# Nanobody variants against a halobacterial PPC domain-containing protein

Target, a PPC domain-containing protein from Halobacteria: MEYREVNTTRKLLVRLRDGEELRAGIERAVDDAGADAGWFVGFGGLRNATLWFYDQEERRYDDRTFDEPLELTLCIGNVASVDGNTFAHTHVTVSDMRGNSVGGHLESAEAFVGEIYVELFEDAVERRSEATPVLETESWRSAAIDADPTAHEATGLTLNHTGSGDD

Starting nanobody, numbered sequentially rather than by an antibody scheme: EVQLVESGGGQVETGGSLRLSCQASGSDFSEYLMAWFRQRPGKEREFVATIASVSGTTTYGSSVKGRFTISRDNAKSTVYLQMNSLKPEDTAVYYCYANSPDGSSWGQGTQVTVSS

Here is the predicted structure of the unmutated complex.
Amino acid sequence: MEYREVNTTRKLLVRLRDGEELRAGIERAVDDAGADAGWFVGFGGLRNATLWFYDQEERRYDDRTFDEPLELTLCIGNVASVDGNTFAHTHVTVSDMRGNSVGGHLESAEAFVGEIYVELFEDAVERRSEATPVLETESWRSAAIDADPTAHEATGLTLNHTGSGDD
Amino acid sequence: EVQLVESGGGQVETGGSLRLSCQASGSDFSEYLMAWFRQRPGKEREFVATIASVSGTTTYGSSVKGRFTISRDNAKSTVYLQMNSLKPEDTAVYYCYANSPDGSSWGQGTQVTVSS
């Protein structure tokens, strides 16, 4: 098991509008805020969703599309940098009009409406690409923590820092 | 690390057709969901069409359903958008988008202009 400490001082409340793509909308909001790392949770309504499901026996993804109105009862994930691009690693639970629910790794979804709460991290987080989800991936690292264990204590390194009078 | 390059944009009259192409390089194309987005003047980037990575199932935005068709050729690492019955409201920069469980990428965009 591995861990790192994260600090958050900025938070976003993001509204996704009809016709926006769920993941891309979250990524855009984080980019517009001048950040590249965070954690999010939200809900809403979708016009369609496509979910990935990892088959651990076959060691590959399968997917399934739900081209119908859905309740987005849970949208959760993290934001990190992958090869210099902001990426929202997202899992969802959706429900149909009968109340049947299904969850998975979000491949794509068209929002009807979304309401996403985002906590922005002060430090960058990098996620390396993986060949499989089992053993060969680091999800994220802090370059400041890895290079200097005391860096986030004294330097005032925040993505929205104005450069005045910090403790 | 996938790089995306769009082509096939240009000017066309109302009722006309265009075919956009997006060439992917640098990664295994077959593992990616491929999609098209557009940004109309003064508007946010909006969903146009997707084609799922495994099943190949397609979805469309309501404003283009029945007029636009997304397709892919995995052997050529290319995704296409066939745009028929074009309207002035379809004037936008069109972006290619690739998504995998571990990352996403955007193209630089290609301009489509539909004249009256």

All structures here are computed, so every effect on binding is a prediction, not a measurement.

## Glu31→Asp

Binder Glu31, in CDR1, only grazes target Trp52. Is the Glu31→Asp variant predicted to bind less well than the reference, which for now is the starting design?

No, about as well, so the reference stays. Asp31 makes no steady contact, suggesting that this position contributes little.

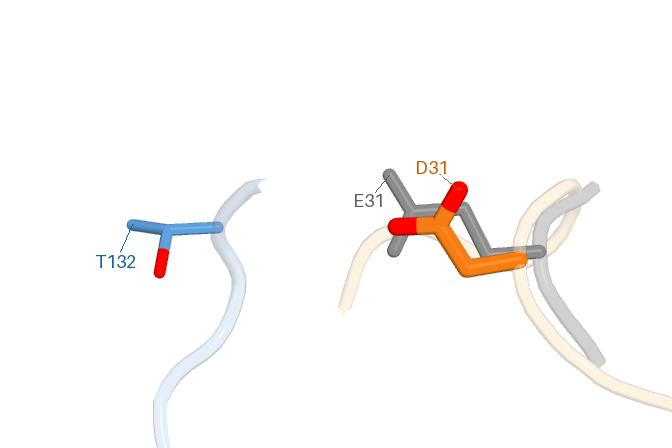
Glu31→Asp with target Thr132; close-ups show old side chains in gray, new ones in orange and target residues in blue. Only one of the repeated predictions is pictured each time, with dashes for its possible hydrogen bonds; the description keeps to bonds found in a majority of the models.

## Ala52→Lys/Ser53→Arg/Ser104→Phe

In CDR2, binder Ala52 brushes target Thr50, Asp63, Thr65 and Glu107, while Ser53 hydrogen-bonds to target Trp52, Asp63 and Glu107. In CDR3, Ser104 rests on target Phe87. Would this variant be expected to bind weaker than the reference, or stronger?

Much weaker, most likely, and it is dropped. The model finds no reliable placement. Lysine and arginine complement the nearby acids but may be too long to fit, though no single change can be blamed.

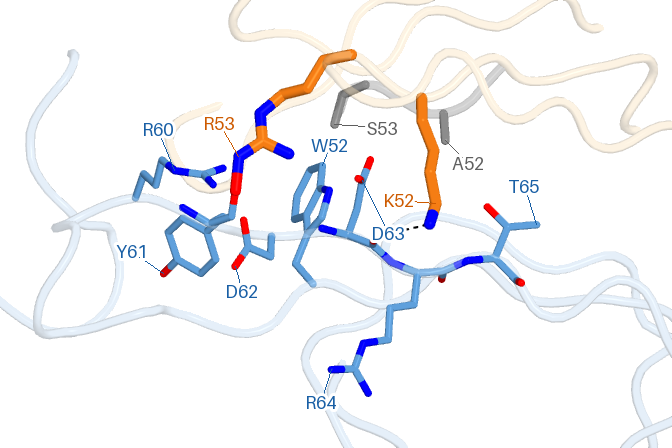
Ala52→Lys/Ser53→Arg with target Trp52 and Arg60 through Thr65.

## Ala52→Asn/Ser53→Phe/Asp102→Ile

The same CDR2 pair changes along with CDR3 Asp102, which lightly touches target Val82, Phe87, Ser129 and Glu130. If the binder carried these changes, would its predicted binding get stronger?

No, it would weaken sharply, and the reference stands. The complex becomes uncertain. Phenylalanine cannot supply Ser53's side-chain hydrogen bonds, which is one possible cause.

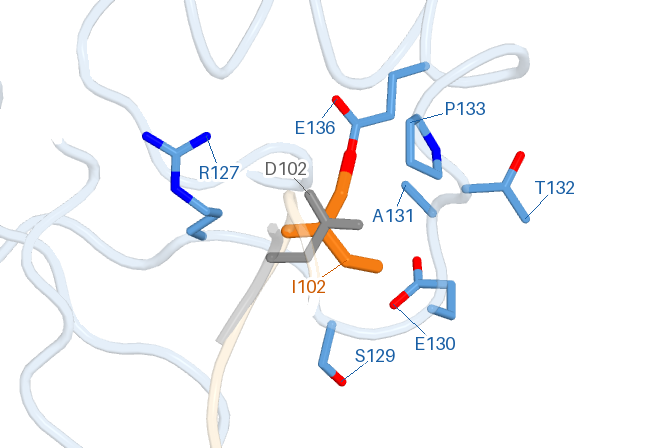
Asp102→Ile with target Arg127, Ser129, Glu130 and Thr132.

## Thr50→Ile/Pro101→Trp/Asp102→Gln

Binder Thr50, in CDR2, skims target Ser108. In CDR3, Pro101 lies against target Trp52 and Tyr61, beside the loosely engaged Asp102. In what direction, if any, would these changes move predicted binding?

Far downward, so none is kept. No dependable binding geometry emerges. Trading a compact, rigid proline for tryptophan may disrupt the loop, but that change is not tested alone.

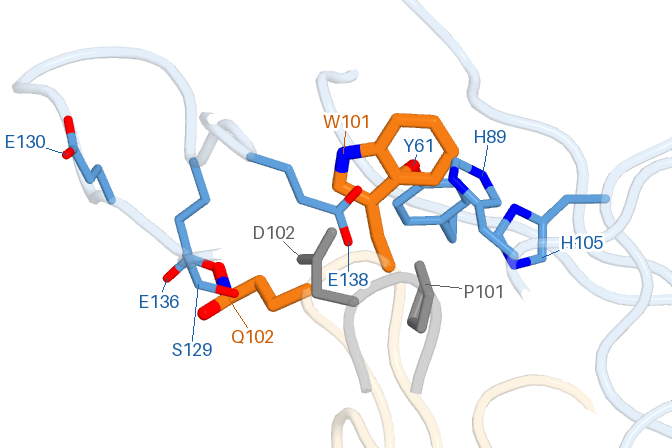
Pro101→Trp/Asp102→Gln with target Tyr61, His89, His105 and Glu130.

## Asn99→Ser

Binder Asn99, in CDR3, presses against target Arg23 and hydrogen-bonds to it and to the backbone of target Glu107. Would the Asn99→Ser variant be expected to bind less well than the reference?

No, it would bind better, and it becomes the reference. Ser99 only brushes target Arg23, Trp52 and Phe87 in this model. Binder Glu44 gains a salt bridge to target Arg17, while Lys65 loses one to target Asp67 and Phe47 loses its backbone bond to target Gly19. These contacts do not clearly explain the gain, though a smaller residue may let the loop settle.

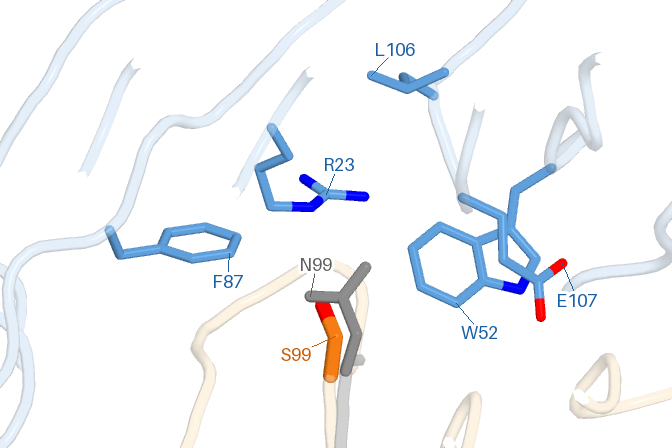
Asn99→Ser with target Arg23, Trp52, Phe87 and Glu107.

## Tyr97→Asp/Ser100→Asp

In CDR3, Tyr97 lightly touches target Arg23 and Glu27, and Ser100 grazes target Trp52 and Phe87. Is this variant predicted to bind weaker than the reference, or stronger?

Far weaker, most likely, and it is set aside. The binder cannot be placed with confidence. Added negative charge may be unwelcome on this acid-rich target.

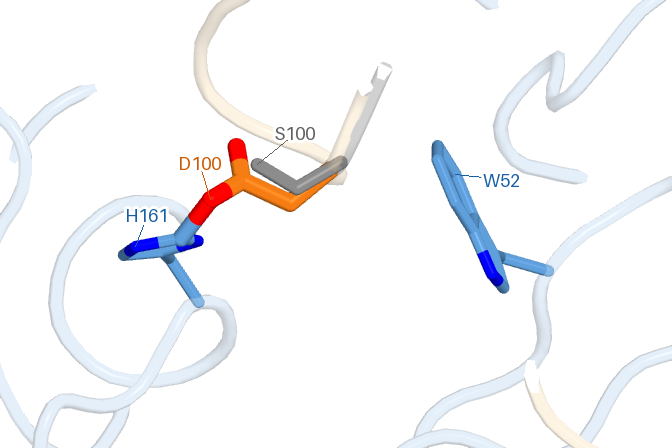
Ser100→Asp with target Trp52 and His161.

## Ala52→Ser/Ser53→Thr

Binder Ala52 sits loosely by target Thr50, Asp63 and Glu107, and Ser53 hydrogen-bonds to target Trp52, Asp63 and Glu107. With these changes, would modeled binding get stronger?

No, it would fall steeply, leaving the reference in place. The model settles on no convincing complex, and the contacts do not explain why such mild changes cost so much.

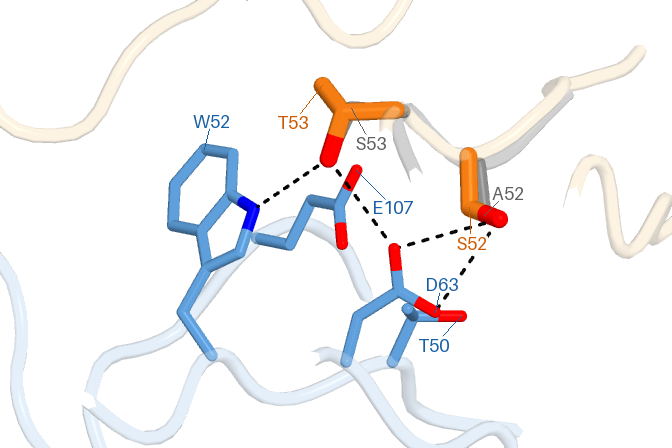
Ala52→Ser/Ser53→Thr with target Thr50, Trp52, Asp63 and Glu107.

## Leu33→Gly/Ser53→Thr/Asp102→Phe

Binder Leu33, in CDR1, leans on target Glu107 and Ser108. Ser53 holds the same hydrogen bonds, and Asp102 sits near the like-charged target Glu138. Which way, if at all, would these changes move predicted binding?

Upward, making this the reference. Gly33 makes only faint contact, Thr53 keeps most of serine's bonds, and Phe102 meets target Tyr61. Binder Phe47 regains its bond to target Gly19, and Thr59 reaches target Asp67. Replacing charge repulsion with aromatic packing plausibly helps, but the credit belongs to the set.

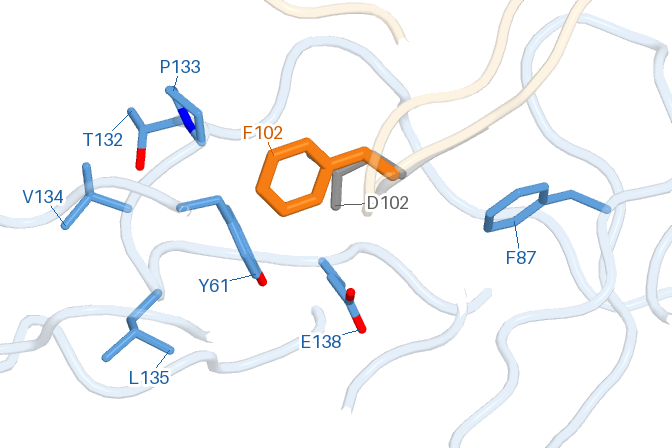
Asp102→Phe with target Tyr61, Phe87 and Glu138.

## Thr57→Lys

Binder Thr57, in CDR2, rests against target Thr65. Is the Thr57→Lys variant predicted to bind less well than the reference?

No, it would bind better, and it is carried forward. Lys57 keeps that contact. Binder Tyr97 gains packing and a hydrogen bond with target Glu21, Thr53 trades its bond to target Trp52 for packing, and Val54 and Pro101 lose contact with target Asp62 and Tyr61, respectively. Positive charge may suit this acidic strand, although Lys57 forms no salt bridge.

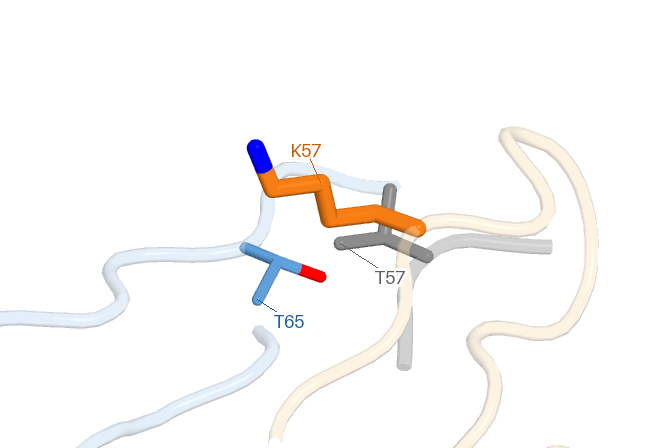
Thr57→Lys with target Thr65.

## Ala52→Ser/Ser55→Thr

In CDR2, Ala52 brushes target Asp63 and its neighbors, while Ser55 hydrogen-bonds to that aspartate through backbone and side chain. Would this variant be expected to bind weaker than the reference, or stronger?

Probably neither; they are roughly equal, and the reference stays. Ser52 adds a hydrogen bond to target Asp63 without evident benefit, and Thr55 preserves the existing ones. Ala52→Ser and Ser53→Thr now coexist, so their earlier cost seems to depend on the surrounding sequence.

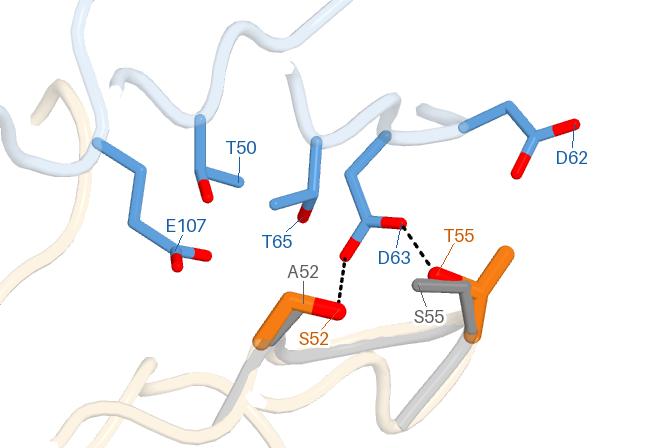
Ala52→Ser/Ser55→Thr with target Thr50, Asp63, Thr65 and Glu107.

## Ser100→Leu/Phe102→Leu/Ser104→Ile

In CDR3, Ser100 now touches target Trp52 and bonds through its backbone to target Arg23. Phe102 nestles against target Trp52, Tyr61 and His89, and Ser104 against Phe87. If the binder carried these changes, would predicted binding strengthen?

No, it would weaken greatly, and the variant is discarded. The binder shifts: Leu100 loses the Arg23 bond, Leu102 meets target His89 and Arg127, and Ile104 adds contact with target Asn85. Tyr97 leaves target Glu21 for Arg23. These branched side chains may fit the aromatic patch poorly.

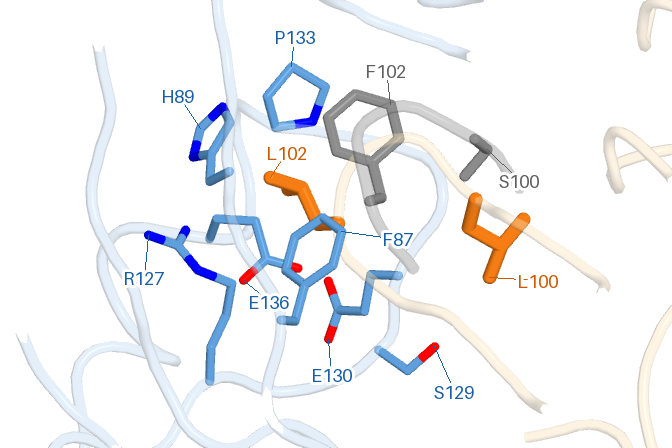
Ser100→Leu/Phe102→Leu with target Phe87, His89 and Arg127.

## Thr50→Lys/Thr53→Asp

Binder Thr50 grazes target Ser108, while Thr53 touches target Trp52 and hydrogen-bonds to Asp63 and Glu107. In what direction, if any, would this pair move computed binding?

Steeply downward, so the reference holds. No trustworthy complex is found. Asp53 would sit between target acids, making repulsion a likely cause, though Lys50 may contribute.

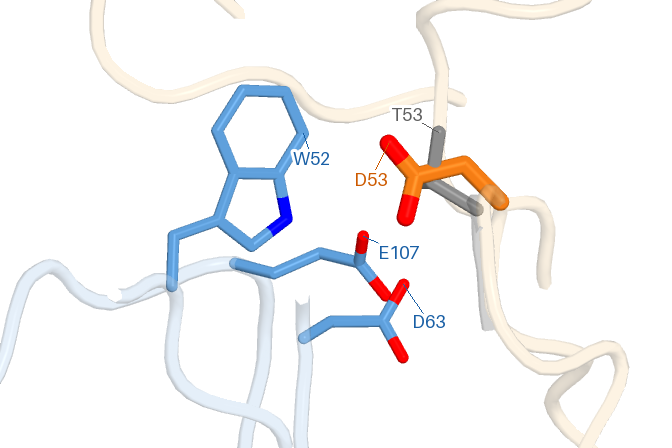
Thr53→Asp, overlaid on the reference pose, with target Trp52, Asp63 and Glu107.

## Thr58→Ile/Ser100→Tyr/Gly103→Leu

CDR2 Thr58 skims target Asp67. In CDR3, Ser100 engages target Arg23 and Trp52, and Gly103 brushes target Phe87. Would this variant be expected to bind less well than the reference?

Yes, much less well, and it is dropped. The binder moves, leaving Ile58 without steady contact and Tyr100 without the Arg23 bond. Leu103 reaches target Val82, but binder Tyr97 and Thr59 lose target Glu21 and Asp67, respectively. Extra CDR3 bulk may be responsible.

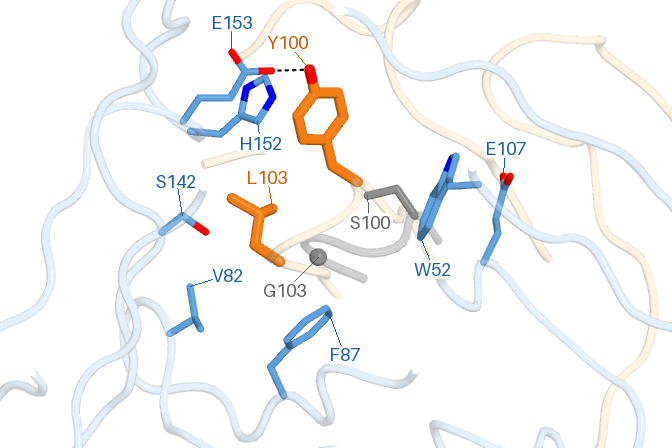
Ser100→Tyr/Gly103→Leu with target Trp52, Val82 and Phe87.

## Ala52→Asp/Ser99→Leu/Ser100→Thr

Binder Ala52 lies near target Asp63 and Glu107. Ser99 now hydrogen-bonds to target Arg23 and the Glu107 backbone, and Ser100 contacts target Arg23 and Trp52. Is this variant predicted to bind weaker than the reference, or stronger?

Far weaker, most likely, so nothing is kept. Its placement is unresolved. Asp52 would face like charges and Leu99 has no hydrogen-bonding side chain; either could hurt.

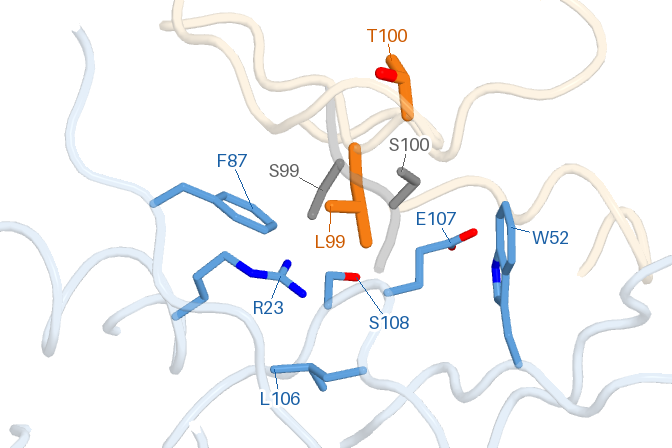
Ser99→Leu/Ser100→Thr, overlaid on the reference pose, with target Arg23, Trp52 and Glu107.

## Ser104→Ala

Binder Ser104, in CDR3, lies against target Phe87. With alanine there, would predicted binding get stronger?

No, it would weaken instead, and serine stays. Ala104 still touches Phe87. Binder Glu44 gains a salt bridge to target Arg28, but Tyr97 loses its hold on target Glu21. The hydroxyl may help shape the loop, though the local contacts do not show how.

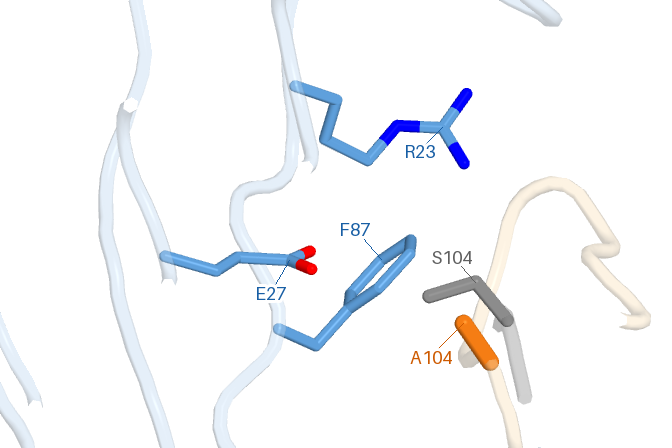
Ser104→Ala with target Arg23, Glu27 and Phe87.

## Ser55→Thr/Ser100→Asn

CDR2 Ser55 hydrogen-bonds to target Asp63, while CDR3 Ser100 touches target Trp52 and bonds through its backbone to Arg23. Which way, if at all, would these changes move predicted binding?

Upward, and both are kept. Thr55 retains its bonds and adds packing against Asp63, Asn100 preserves serine's contacts, and binder Glu44 gains a salt bridge to target Arg28. Slightly larger polar residues may fit more snugly, though neither change is tested alone.

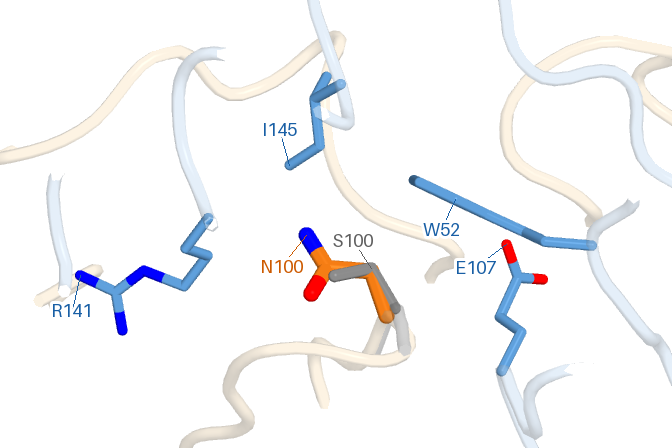
Ser100→Asn with target Trp52, Glu107, Arg141 and Ile145.

## The final design and what the target wants

The best design carries Leu33→Gly/Ser53→Thr/Ser55→Thr/Thr57→Lys/Asn99→Ser/Ser100→Asn/Asp102→Phe. It has a confidently modeled interface and is predicted to bind far better than the start.

Final sequence: EVQLVESGGGQVETGGSLRLSCQASGSDFSEYGMAWFRQRPGKEREFVATIATVTGKTTYGSSVKGRFTISRDNAKSTVYLQMNSLKPEDTAVYYCYASNPFGSSWGQGTQVTVSS

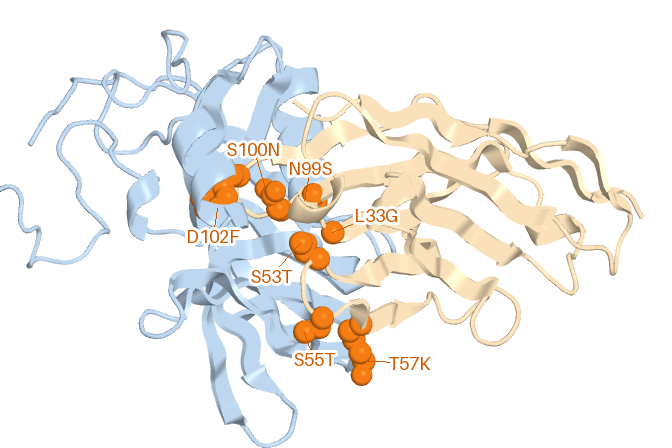
The final complex, with the target pale blue, the binder pale orange and side chains that differ from the start as orange spheres.

In CDR2, the predictions favor small hydroxyl side chains at binder positions 53 and 55, bonding to target Glu107 and Asp63, with a small residue at 52 and lysine at 57 against target Thr65.

In CDR3, they favor serine at 99 and a compact, neutral polar residue at 100, both engaging target Arg23, and serine over alanine at 104. Binder Pro101 and Phe102 cover target Trp52, Tyr61, His89 and His105, while Tyr97 holds target Glu21. The framework adds Phe37 against target Glu21, Phe47 bonded to target Gly19, and Glu44 paired with target Arg28.

The predictions disfavor new acids at binder positions 52, 53, 97 and 100, and bulky replacements at 52, 53 and 99 through 101. Those changes all come in groups, so they are cautions rather than isolated effects.